# Reading a nanobody interface, one mutation at a time

The target is a Dabb family protein from bacteria, and the sequence shown may be one domain of it.

Target sequence: MFVHIFAFKWNDGATAAHIAAAKAAVVAFKDTCPGLVDVFIGENVSANSPGYTTSAAMLFTDRAAYDAYVVHPDHQALLGWLVPLIDPLEIDFEA

Starting nanobody, numbered straight along the chain: QVQLVETGGGLVQPGGSLRLSCAASGFTFDIDLIGWARQVPGKGLEWVSYIIEDGSAFYQDSVKGRFTISRDNAKSTVYLQMNSLKPEDTAVYYCATVSVDDGTGRGRHSWGQGTQVTVSS

Backbone model:
């Protein structure tokens, strides 16, 4: 199992619609990315990560499934508009 | 439960146009994401275009500038106008919805039965 965890700080240009779109797009990867076992995305409620208001966990069968996701057209399309709007934190590990 | 019915597929020559329609019905009106995914022969499934609740539209890079997604809320219908079609656009096109359950952080997904689009000379 390869676990990909991320959280976002949202820049001033981001709207509620962008936040909703990012959450829906991340969940939608479950339909199109082979080897993506499960996806969770929601509001970060931790007091210990101030500013990282959106957080997610993506569970892949293996590292190869994660590598395929990285280059998947759906992921690239999301990054095209998302990256300028966020300051991301990523945590990846084998489980 | 959302029900989705696609129409408008068919055979068209390269450079041609088609308009796909997706009629949505049911008690749950998913406002998070509705749009179109395609199954390309010999390849995987990919999202093509979708609209979120505020009407913003998103497109895969390979269709940007050629395809236009629109929504008619009065008819509960989503459209995909496909112009300048290429053989690479040949696929089964599915209308689909995604909603995010804020309580669990998980998605709910509904899919239509699909409509074939074939671009061939």
């Amino acid at each position: 199992m390869f676990v990909h965890i991320f959280a976002f700080k949202w820049n001033d240009g981001a709207t509620a619609a962008h936040i909703a779109a990012a959450k829906a797009a991340v969940v939608a990867f479950k339909d199109t990315c082979p080897g993506l076992v499960d996806v969770f995305i929601g509001e970060n409620v931790s007091a210990n990560s101030p500013g990282y208001t959106t957080s997610a966990a993506m569970l892949f069968t293996d590292r190869a499934a994660y590598d395929a996701y990285v280059v998947h057209p759906d992921h690239q399309a999301l990054l095209g508009w998302l990256v300028p709007l966020i300051d991301p934190l990523e945590i990846d590990f084998e489980a | 439960q959302v029900q989705l019915v696609e129409t408008g597929g068919g055979l068209v020559q390269p450079g041609g146009s088609l308009r796909l329609s997706c009629a949505a019905s049911g008690f749950t009106f998913d406002i998070d994401l509705i749009g179109w995914a395609r199954q390309v022969p010999g390849k995987g499934l990919e999202w093509v275009s979708y609209i979120i609740e505020d009407g913003s539209a998103f497109y895969q890079d390979s269709v940007k500038g050629r395809f236009t997604i629109s929504r008619d809320n009065a008819k509960s219908t989503v459209y995909l106008q496909m112009n300048s079609l290429k053989p690479e656009d040949t696929a089964v096109y599915y209308c689909a919805t995604v909603s995010v359950d804020d309580g669990t952080g998980r998605g709910r997904h509904s899919w239509g039965q699909g409509t074939q689009v074939t671009v061939s000379s």

Everything that follows, the contacts as much as the verdicts on binding, was computed from predicted structures, and nothing was measured.

## Where the loops met the helices

When serine in place of Asp32 and valine in place of Asp54 were introduced together into the starting design, binding to the target was predicted to decline by a large margin. Asp32, in CDR1, had made only slight contact with the target's Ala24, while Asp54, in CDR2, lay against the target's Ala17. The mutant had no reliable predicted placement, so its new contacts can't be read. Both mutations removed a negative charge, which may have mattered, but the pair can't be separated. The starting design remained the current lead.

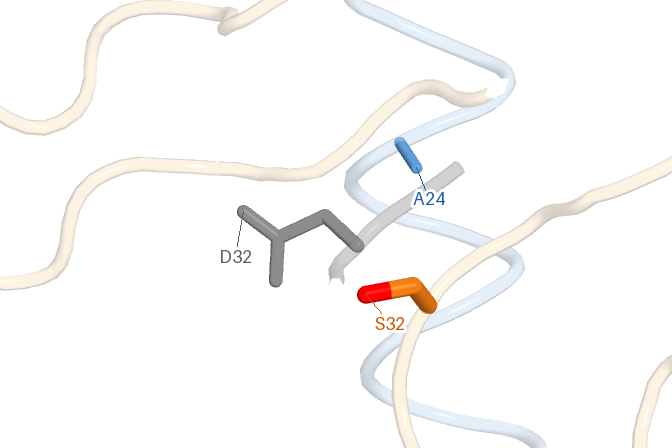
Close-up of serine in place of Asp32, with the old side chain in gray, the new one in orange and the target's Ala24 in blue. Throughout, dashed lines are the polar contacts of just the one model drawn; the discussion ignores those that don't recur across predictions.

With the current lead as the baseline, alanine in place of Val100 plus leucine in place of Arg106 lowered predicted affinity for the target sharply. Both residues sit in CDR3. Val100 had packed against the target's Lys23, Ala24 and Val27, and Arg106 had formed a salt bridge with the target's Asp38 while resting on its Phe40. Leucine has no charge to offer Asp38, and alanine is smaller than valine, so either change could plausibly have hurt. The mutant's pose was too uncertain to say more, and the lead didn't change.

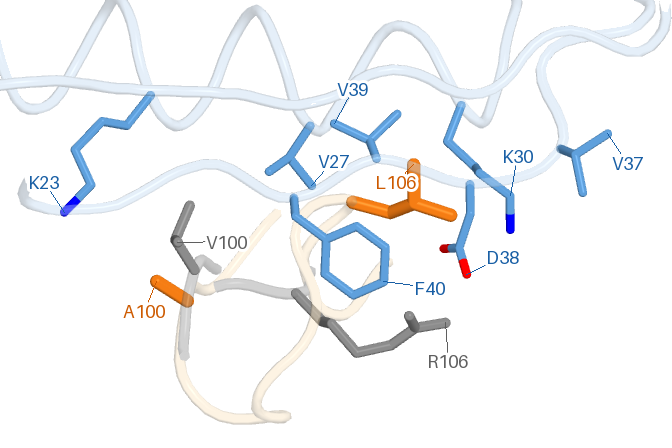
Close-up of leucine in place of Arg106 and alanine in place of Val100, laid onto the earlier design's pose, with the target's Lys23, Val27, Lys30, Val37, Asp38, Val39 and Phe40.

Next in the log was tyrosine in place of Leu33. Predicted affinity for the target: much worse. Leu33 is a CDR1 residue that had packed on the target's Ala24. Tyrosine is bulkier and carries a polar hydroxyl, so it probably suited that small, nonpolar neighbor less well. This was a single mutation, so the predicted loss belongs to it alone, although no trustworthy pose came back to show how it arose. The lead kept its leucine.

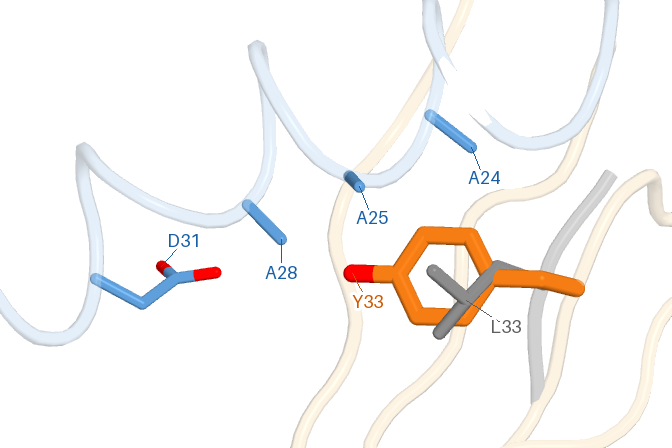
Close-up of tyrosine in place of Leu33, laid onto the earlier design's pose, with the target's Ala24, Ala25, Ala28 and Asp31.

## Across CDR2 and CDR3

Versus the current lead, the mutant with isoleucine in place of Tyr59 and serine in place of Asp102 was predicted to bind worse, a plain loss rather than a collapse. Tyr59, in CDR2, had only brushed the target's Ala77. Asp102, in CDR3, had held a salt bridge with the target's Lys23, and uncharged serine could not replace it. Neither new residue made a steady contact.

The whole pose also shifted. Tyr50 now packed on the target's Trp81, Ile52 on its His18, and Asp54 hydrogen-bonded to its Thr15. In exchange, Trp47 lost its hydrogen bond to the backbone of the target's Ala28 and its packing on Thr32, and Gln60 lost Pro73. The missing salt bridge is a likely contributor, but two mutations arrived together. Neither was kept.

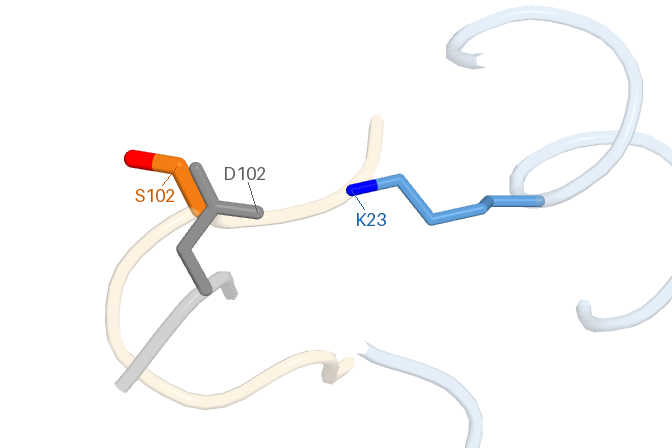
Close-up of serine in place of Asp102, with the target's Lys23.

Methionine in place of Phe58 together with aspartate in place of Val98 left the binder's predicted hold on the target far looser than the current lead's. Phe58, in CDR2, had packed on the target's Ala21 and Trp81, and Val98, in CDR3, on its Val27 and Ala28. Putting a charged aspartate against two nonpolar residues was probably unfavorable, though the methionine may have contributed too. With no dependable pose, the shares can't be divided, and the lead stood.

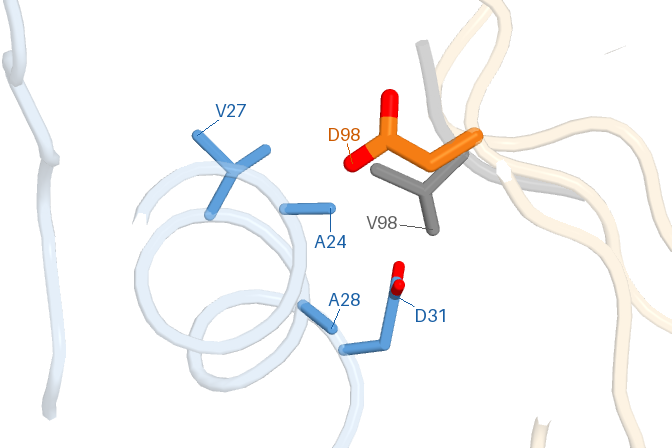
Close-up of aspartate in place of Val98, laid onto the earlier design's pose, with the target's Ala24, Val27, Ala28 and Asp31.

Introduced into the binder together, glutamine in place of Asp32 and alanine in place of Leu33 gave a predicted affinity that was badly compromised. These are the CDR1 neighbors met earlier: Asp32 in slight contact with the target's Ala24, and Leu33 packed on that same alanine. Alanine at 33 offers less nonpolar surface than leucine, which may be part of the story. Again the model gave no pose to rely on, and neither mutation can be blamed alone. Asp32 and Leu33 stayed.

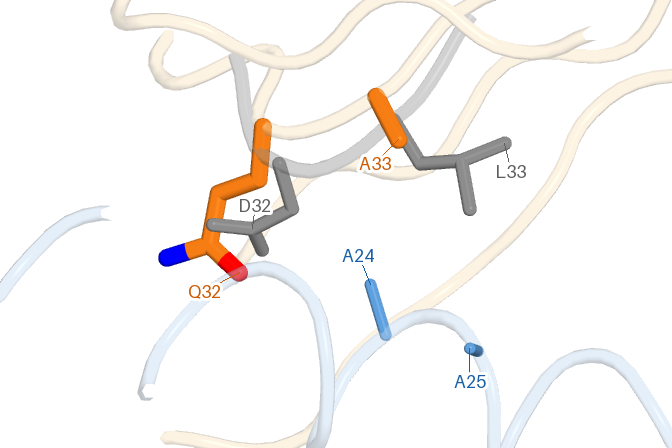
Close-up of alanine in place of Leu33 and glutamine in place of Asp32, laid onto the earlier design's pose, with the target's Ala24 and Ala25.

When arginine in place of Asp54 and asparagine in place of Gly105 were introduced into the current lead, binding to the target was predicted to decline, again by a lot. Asp54 had packed on the target's Ala17. Gly105, in CDR3, had paired backbone to backbone with the target's Ile41 through a hydrogen bond. Arginine reversed the charge at 54 and asparagine added a side chain at 105; either might have disturbed the fit. The resulting interface could not be placed with confidence, and both original residues were retained.

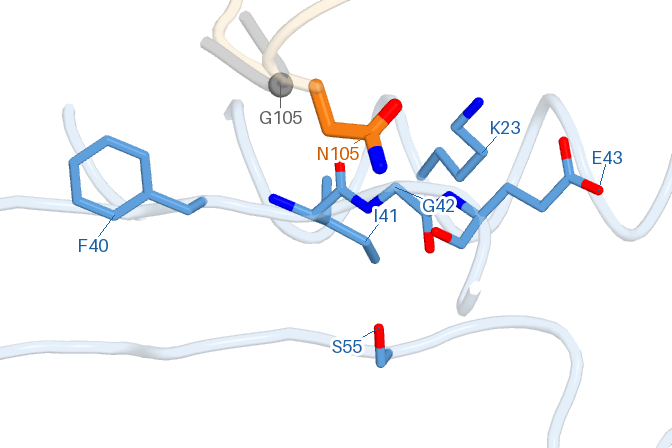
Close-up of asparagine in place of Gly105, laid onto the earlier design's pose, with the target's Lys23, Phe40, Ile41, Gly42, Glu43 and Ser55.

## Along CDR3, and the start of CDR1

With the current lead as the baseline, aspartate in place of Gly103 plus serine in place of His109 raised predicted affinity for the target. Both positions are in CDR3. Residue 103 made no steady contact with the target before or after. His109 had packed on the target's Val27 and Asp31 and hydrogen-bonded to Asp31; serine kept the hydrogen bond and gave up the packing. Trp47 also lost its hydrogen bond to the backbone of the target's Ala28.

On contacts alone, then, the interface looked thinner, and the gain goes unexplained. The two mutations weren't separated, and both were carried forward in a new lead.

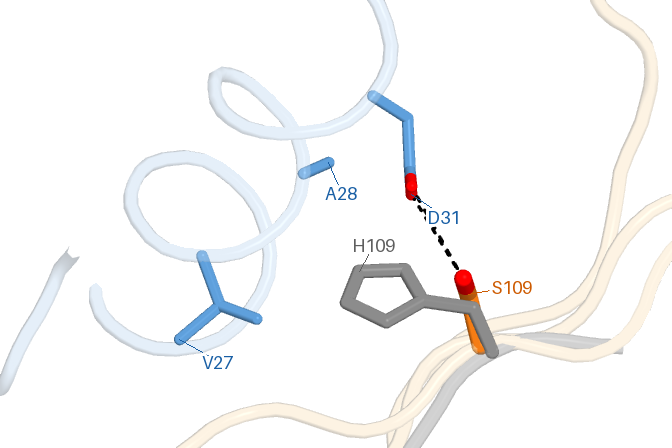
Close-up of serine in place of His109, with the target's Val27, Ala28 and Asp31.

Then came asparagine in place of Asp30. Predicted affinity for the target: about the same. This CDR1 residue had no steady contact with the target, and neither did its replacement. Losing a negative charge here made little predicted difference, which fits a side chain that doesn't take part in the interface. The mutation was not carried forward.

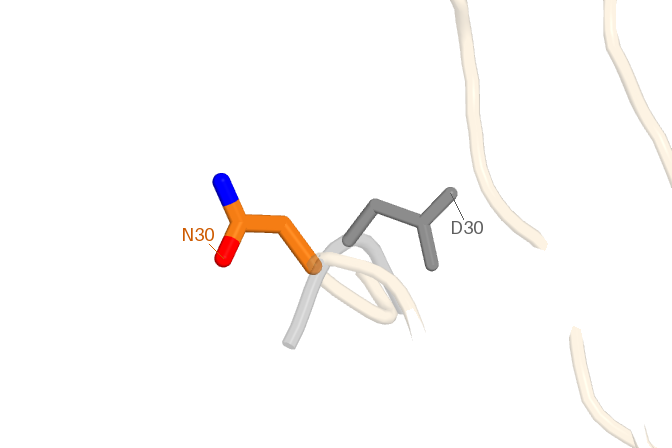
Close-up of asparagine in place of Asp30, with the old binder laid onto the new pose and no target residue close enough to be drawn.

Versus the current lead, the mutant with tryptophan in place of Phe58 and glycine in place of Ser109 was predicted to bind far worse. In this lead, Phe58 packed on the target's Trp81, and Ser109 held the hydrogen bond to its Asp31. Glycine has no side chain with which to keep that bond, while tryptophan is larger than phenylalanine and may have crowded its surroundings. The pose was unreliable and the mutations came as a pair, so both remain suspects. The lead was unchanged.

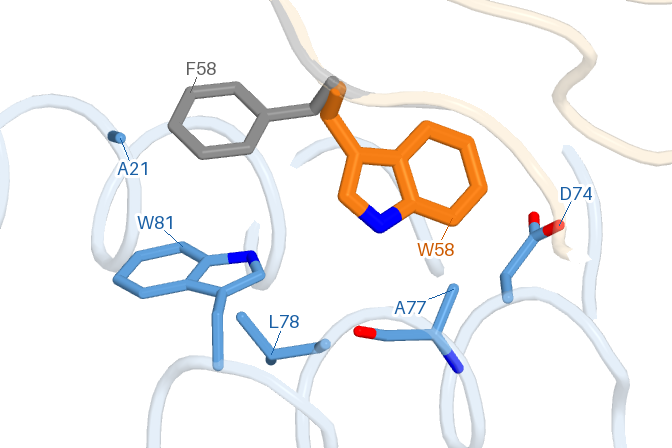
Close-up of tryptophan in place of Phe58, laid onto the earlier design's pose, with the target's Ala21, Asp74, Ala77, Leu78 and Trp81.

Serine in place of Arg108 left the binder's predicted hold on the target much as it was in the current lead. Arg108, in CDR3, had made only a glancing contact with the target's Val27, and serine made no steady one. A long, positively charged side chain was exchanged for a small neutral one at little predicted cost, presumably because so little depended on it. The lead kept its arginine.

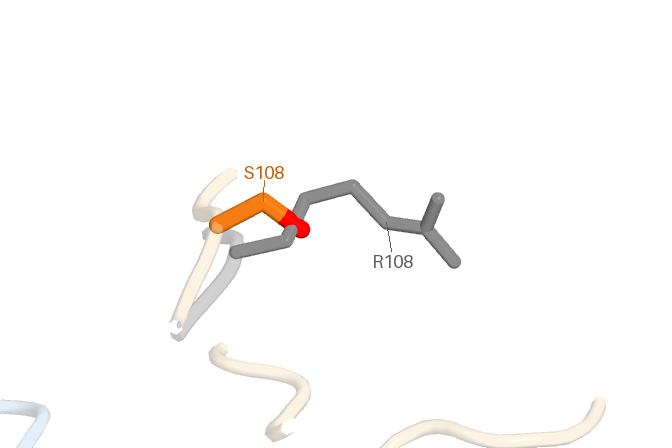
Close-up of serine in place of Arg108, with no target residue close enough to be drawn.

## From CDR1 and CDR2 to Arg106

Introduced into the binder, valine in place of Ile31 and glutamate in place of Ser56 gave a predicted affinity that was improved. Residue 31, in CDR1, lacked a steady contact with the target in either form. Ser56, in CDR2, had none either, but glutamate there formed a hydrogen bond to the target's His18. That new polar contact is a reasonable candidate for the gain, though the valine came along with it and wasn't tested alone. Meanwhile, Arg106 lost its packing on the target's Phe40. Both mutations joined the lead.

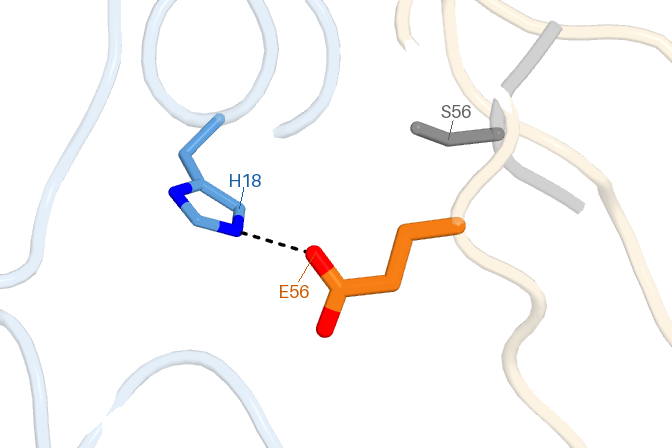
Close-up of glutamate in place of Ser56, with the target's His18.

When phenylalanine in place of Arg106 was introduced into the current lead, binding to the target was predicted to decline severely. Arg106 still held its salt bridge with the target's Asp38, even with the like-charged Lys30 of the target close by. Phenylalanine can't form a salt bridge, and that is the likeliest reason for the loss. Here the mutation stood alone, so the outcome is its own, although the new pose was not dependable. Arginine stayed.

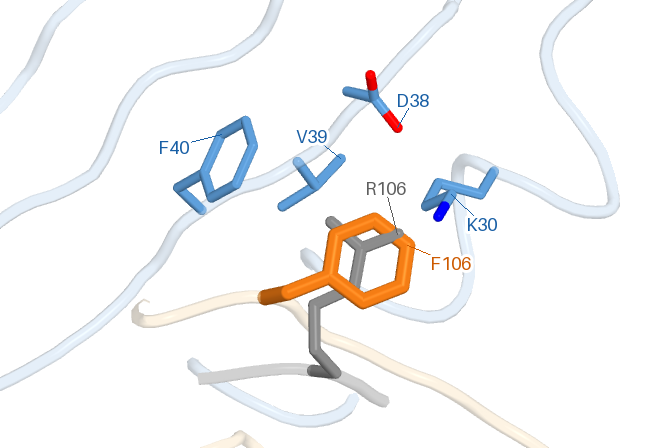
Close-up of phenylalanine in place of Arg106, with the target's Lys30, Asp38, Val39 and Phe40.

With the current lead as the baseline, asparagine in place of Asp102 plus tyrosine in place of Arg106 greatly lowered predicted affinity for the target. Between them, these CDR3 residues had supplied two salt bridges, Asp102 with the target's Lys23 and Arg106 with its Asp38. Asparagine and tyrosine are polar but uncharged, so neither bridge could be kept. That probably explains much of the drop, though not how it divides between the two. No firm pose emerged, and the lead held.

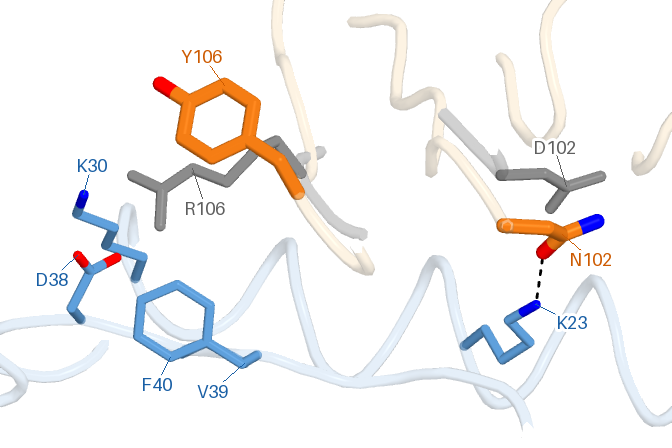
Close-up of tyrosine in place of Arg106 and asparagine in place of Asp102, with the target's Lys23, Lys30, Asp38, Val39 and Phe40.

## The middle of CDR2, and Arg106 again

The next entry paired leucine in place of Ile52 with tyrosine in place of Gly107. Predicted affinity for the target: far worse. Ile52, in CDR2, had packed on the target's Ala17, His18 and Ala21. Gly107, in CDR3, had lightly touched its Val27. Leucine is as nonpolar as isoleucine, whereas tyrosine is far larger than glycine, so crowding at 107 is one possibility. Without a usable pose it remains only that, and neither mutation was adopted.

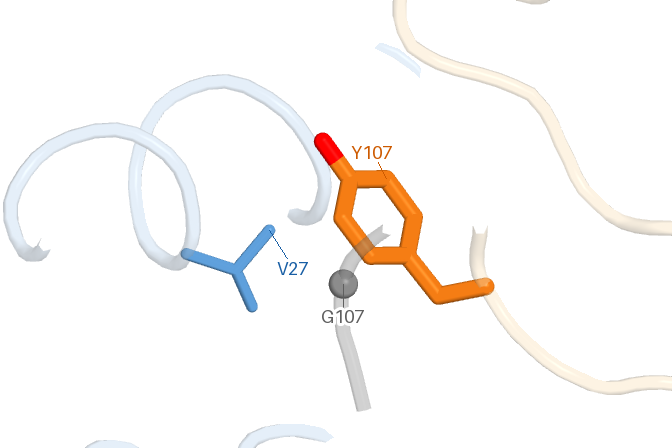
Close-up of tyrosine in place of Gly107, laid onto the earlier design's pose, with the target's Val27.

Versus the current lead, the mutant with glutamine in place of Tyr50 was predicted to bind far worse. Tyr50, in CDR2, had hydrogen-bonded to the target's Trp81; glutamine managed only a faint contact with its Ala28. Nearby residues rearranged too. Asp32 lost the target's Ala20, Leu33 its Ala25 and Ile52 its His18, while Trp47 gained Thr32, Phe58 gained Ala21, and Gly105 regained its backbone hydrogen bond with Ile41. Glutamine is polar but not aromatic, and that may be why it made a poor substitute beside a tryptophan. Tyrosine was kept.

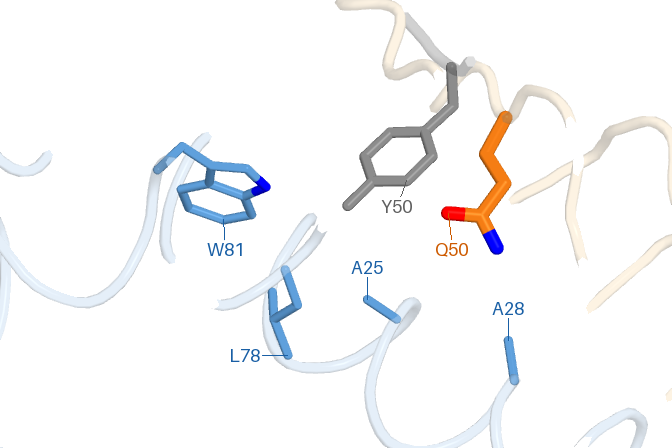
Close-up of glutamine in place of Tyr50, with the target's Ala25, Ala28, Leu78 and Trp81.

Isoleucine in place of Phe58 left the binder's predicted hold on the target much looser than the current lead's. Yet isoleucine still packed on the target's Trp81, just as phenylalanine had. The only listed loss was Ile52's packing on the target's His18. Those contacts hardly account for so large a drop. The missing aromatic ring may matter, but that is a guess. Phe58 remained in the lead.

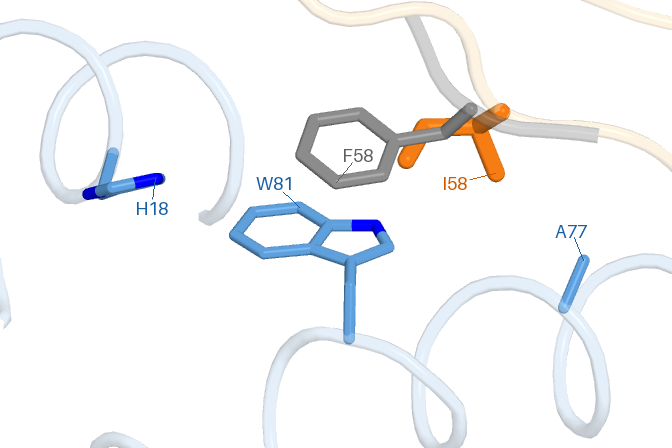
Close-up of isoleucine in place of Phe58, with the target's His18, Ala77 and Trp81.

Introduced into the binder, leucine in place of Arg106 gave a predicted affinity that was severely compromised. We met this mutation earlier alongside a change at Val100; now it stood alone, in a later lead. Leucine found no steady contact with the target, and the salt bridge with the target's Asp38 was gone. As with phenylalanine, the absent positive charge is the simplest explanation. The lead kept Arg106.

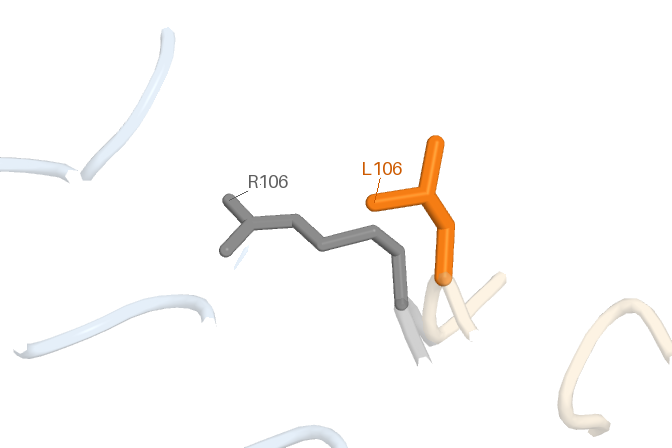
Close-up of leucine in place of Arg106, with the old binder laid onto the new pose and no target residue close enough to be drawn.

When alanine in place of Glu53 was introduced into the current lead, binding to the target was predicted to improve. Glu53, in CDR2, had just grazed the target's Ala17, and alanine did the same. The contact hardly changed, so it can't explain much. Perhaps a small nonpolar residue was simply easier to accommodate beside an alanine than a charged one. This single mutation was carried forward.

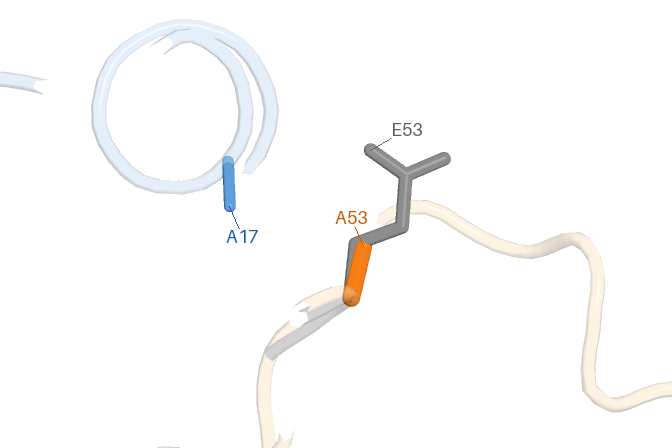
Close-up of alanine in place of Glu53, with the target's Ala17.

That mutant was the best overall, and it was predicted to bind far better than the starting design. It carried Val31, Ala53, Glu56, Asp103 and Ser109.

Final nanobody: QVQLVETGGGLVQPGGSLRLSCAASGFTFDVDLIGWARQVPGKGLEWVSYIIADGEAFYQDSVKGRFTISRDNAKSTVYLQMNSLKPEDTAVYYCATVSVDDDTGRGRSSWGQGTQVTVSS

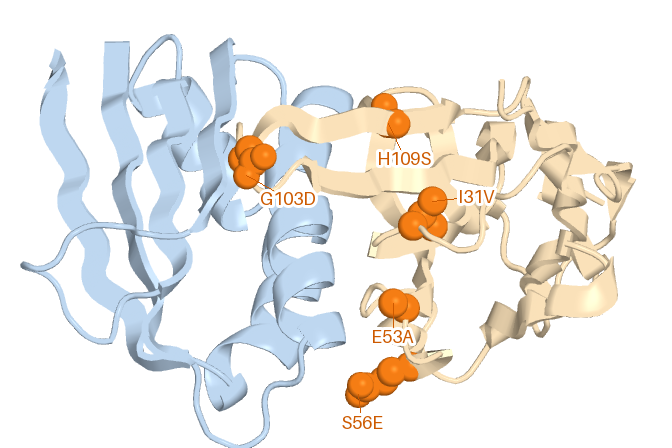
The whole final complex, with the target in pale blue, the binder in pale orange, and the side chains that differ from the start as orange spheres.

## What this target wants from a binder

The predictions favor nonpolar side chains of the right size against the target's alanine-rich helices. Leu33 is the clearest case in CDR1: tyrosine alone was predicted to be much worse, and alanine fared badly too, though with a second mutation. Val98 and Val100 appear to play similar roles in CDR3, but their replacements were never tested alone. Ile52 also packs well, and the case against leucine there is unsettled.

Beside the target's Trp81, the predictions favor Tyr50 and Phe58. Glutamine at 50 and isoleucine at 58 each brought a large predicted loss alone. Methionine and tryptophan at 58 did no better, but each had a partner.

Charge should be matched. Arg106 facing the target's Asp38 has the strongest support, since both leucine and phenylalanine failed there on their own in the predictions. Asp102 facing Lys23 looks valuable as well, though it was never changed by itself. Near His18, Glu56 is favored for its hydrogen bond, with some credit possibly due to Val31. At 53, small and neutral alanine is preferred to glutamate.

More caution is needed elsewhere. Asp32, Asp54 and Gly105 are best left alone until they are tested singly. Asp103 and Ser109 are favored as a pair, for reasons the contacts don't reveal. Positions 30 and 108 seem tolerant, so they offer little to gain from the changes tried.

What to avoid, then, is removing a charge that has an opposite partner on the target, placing a charge against its nonpolar helices, or giving up the aromatic residues beside Trp81.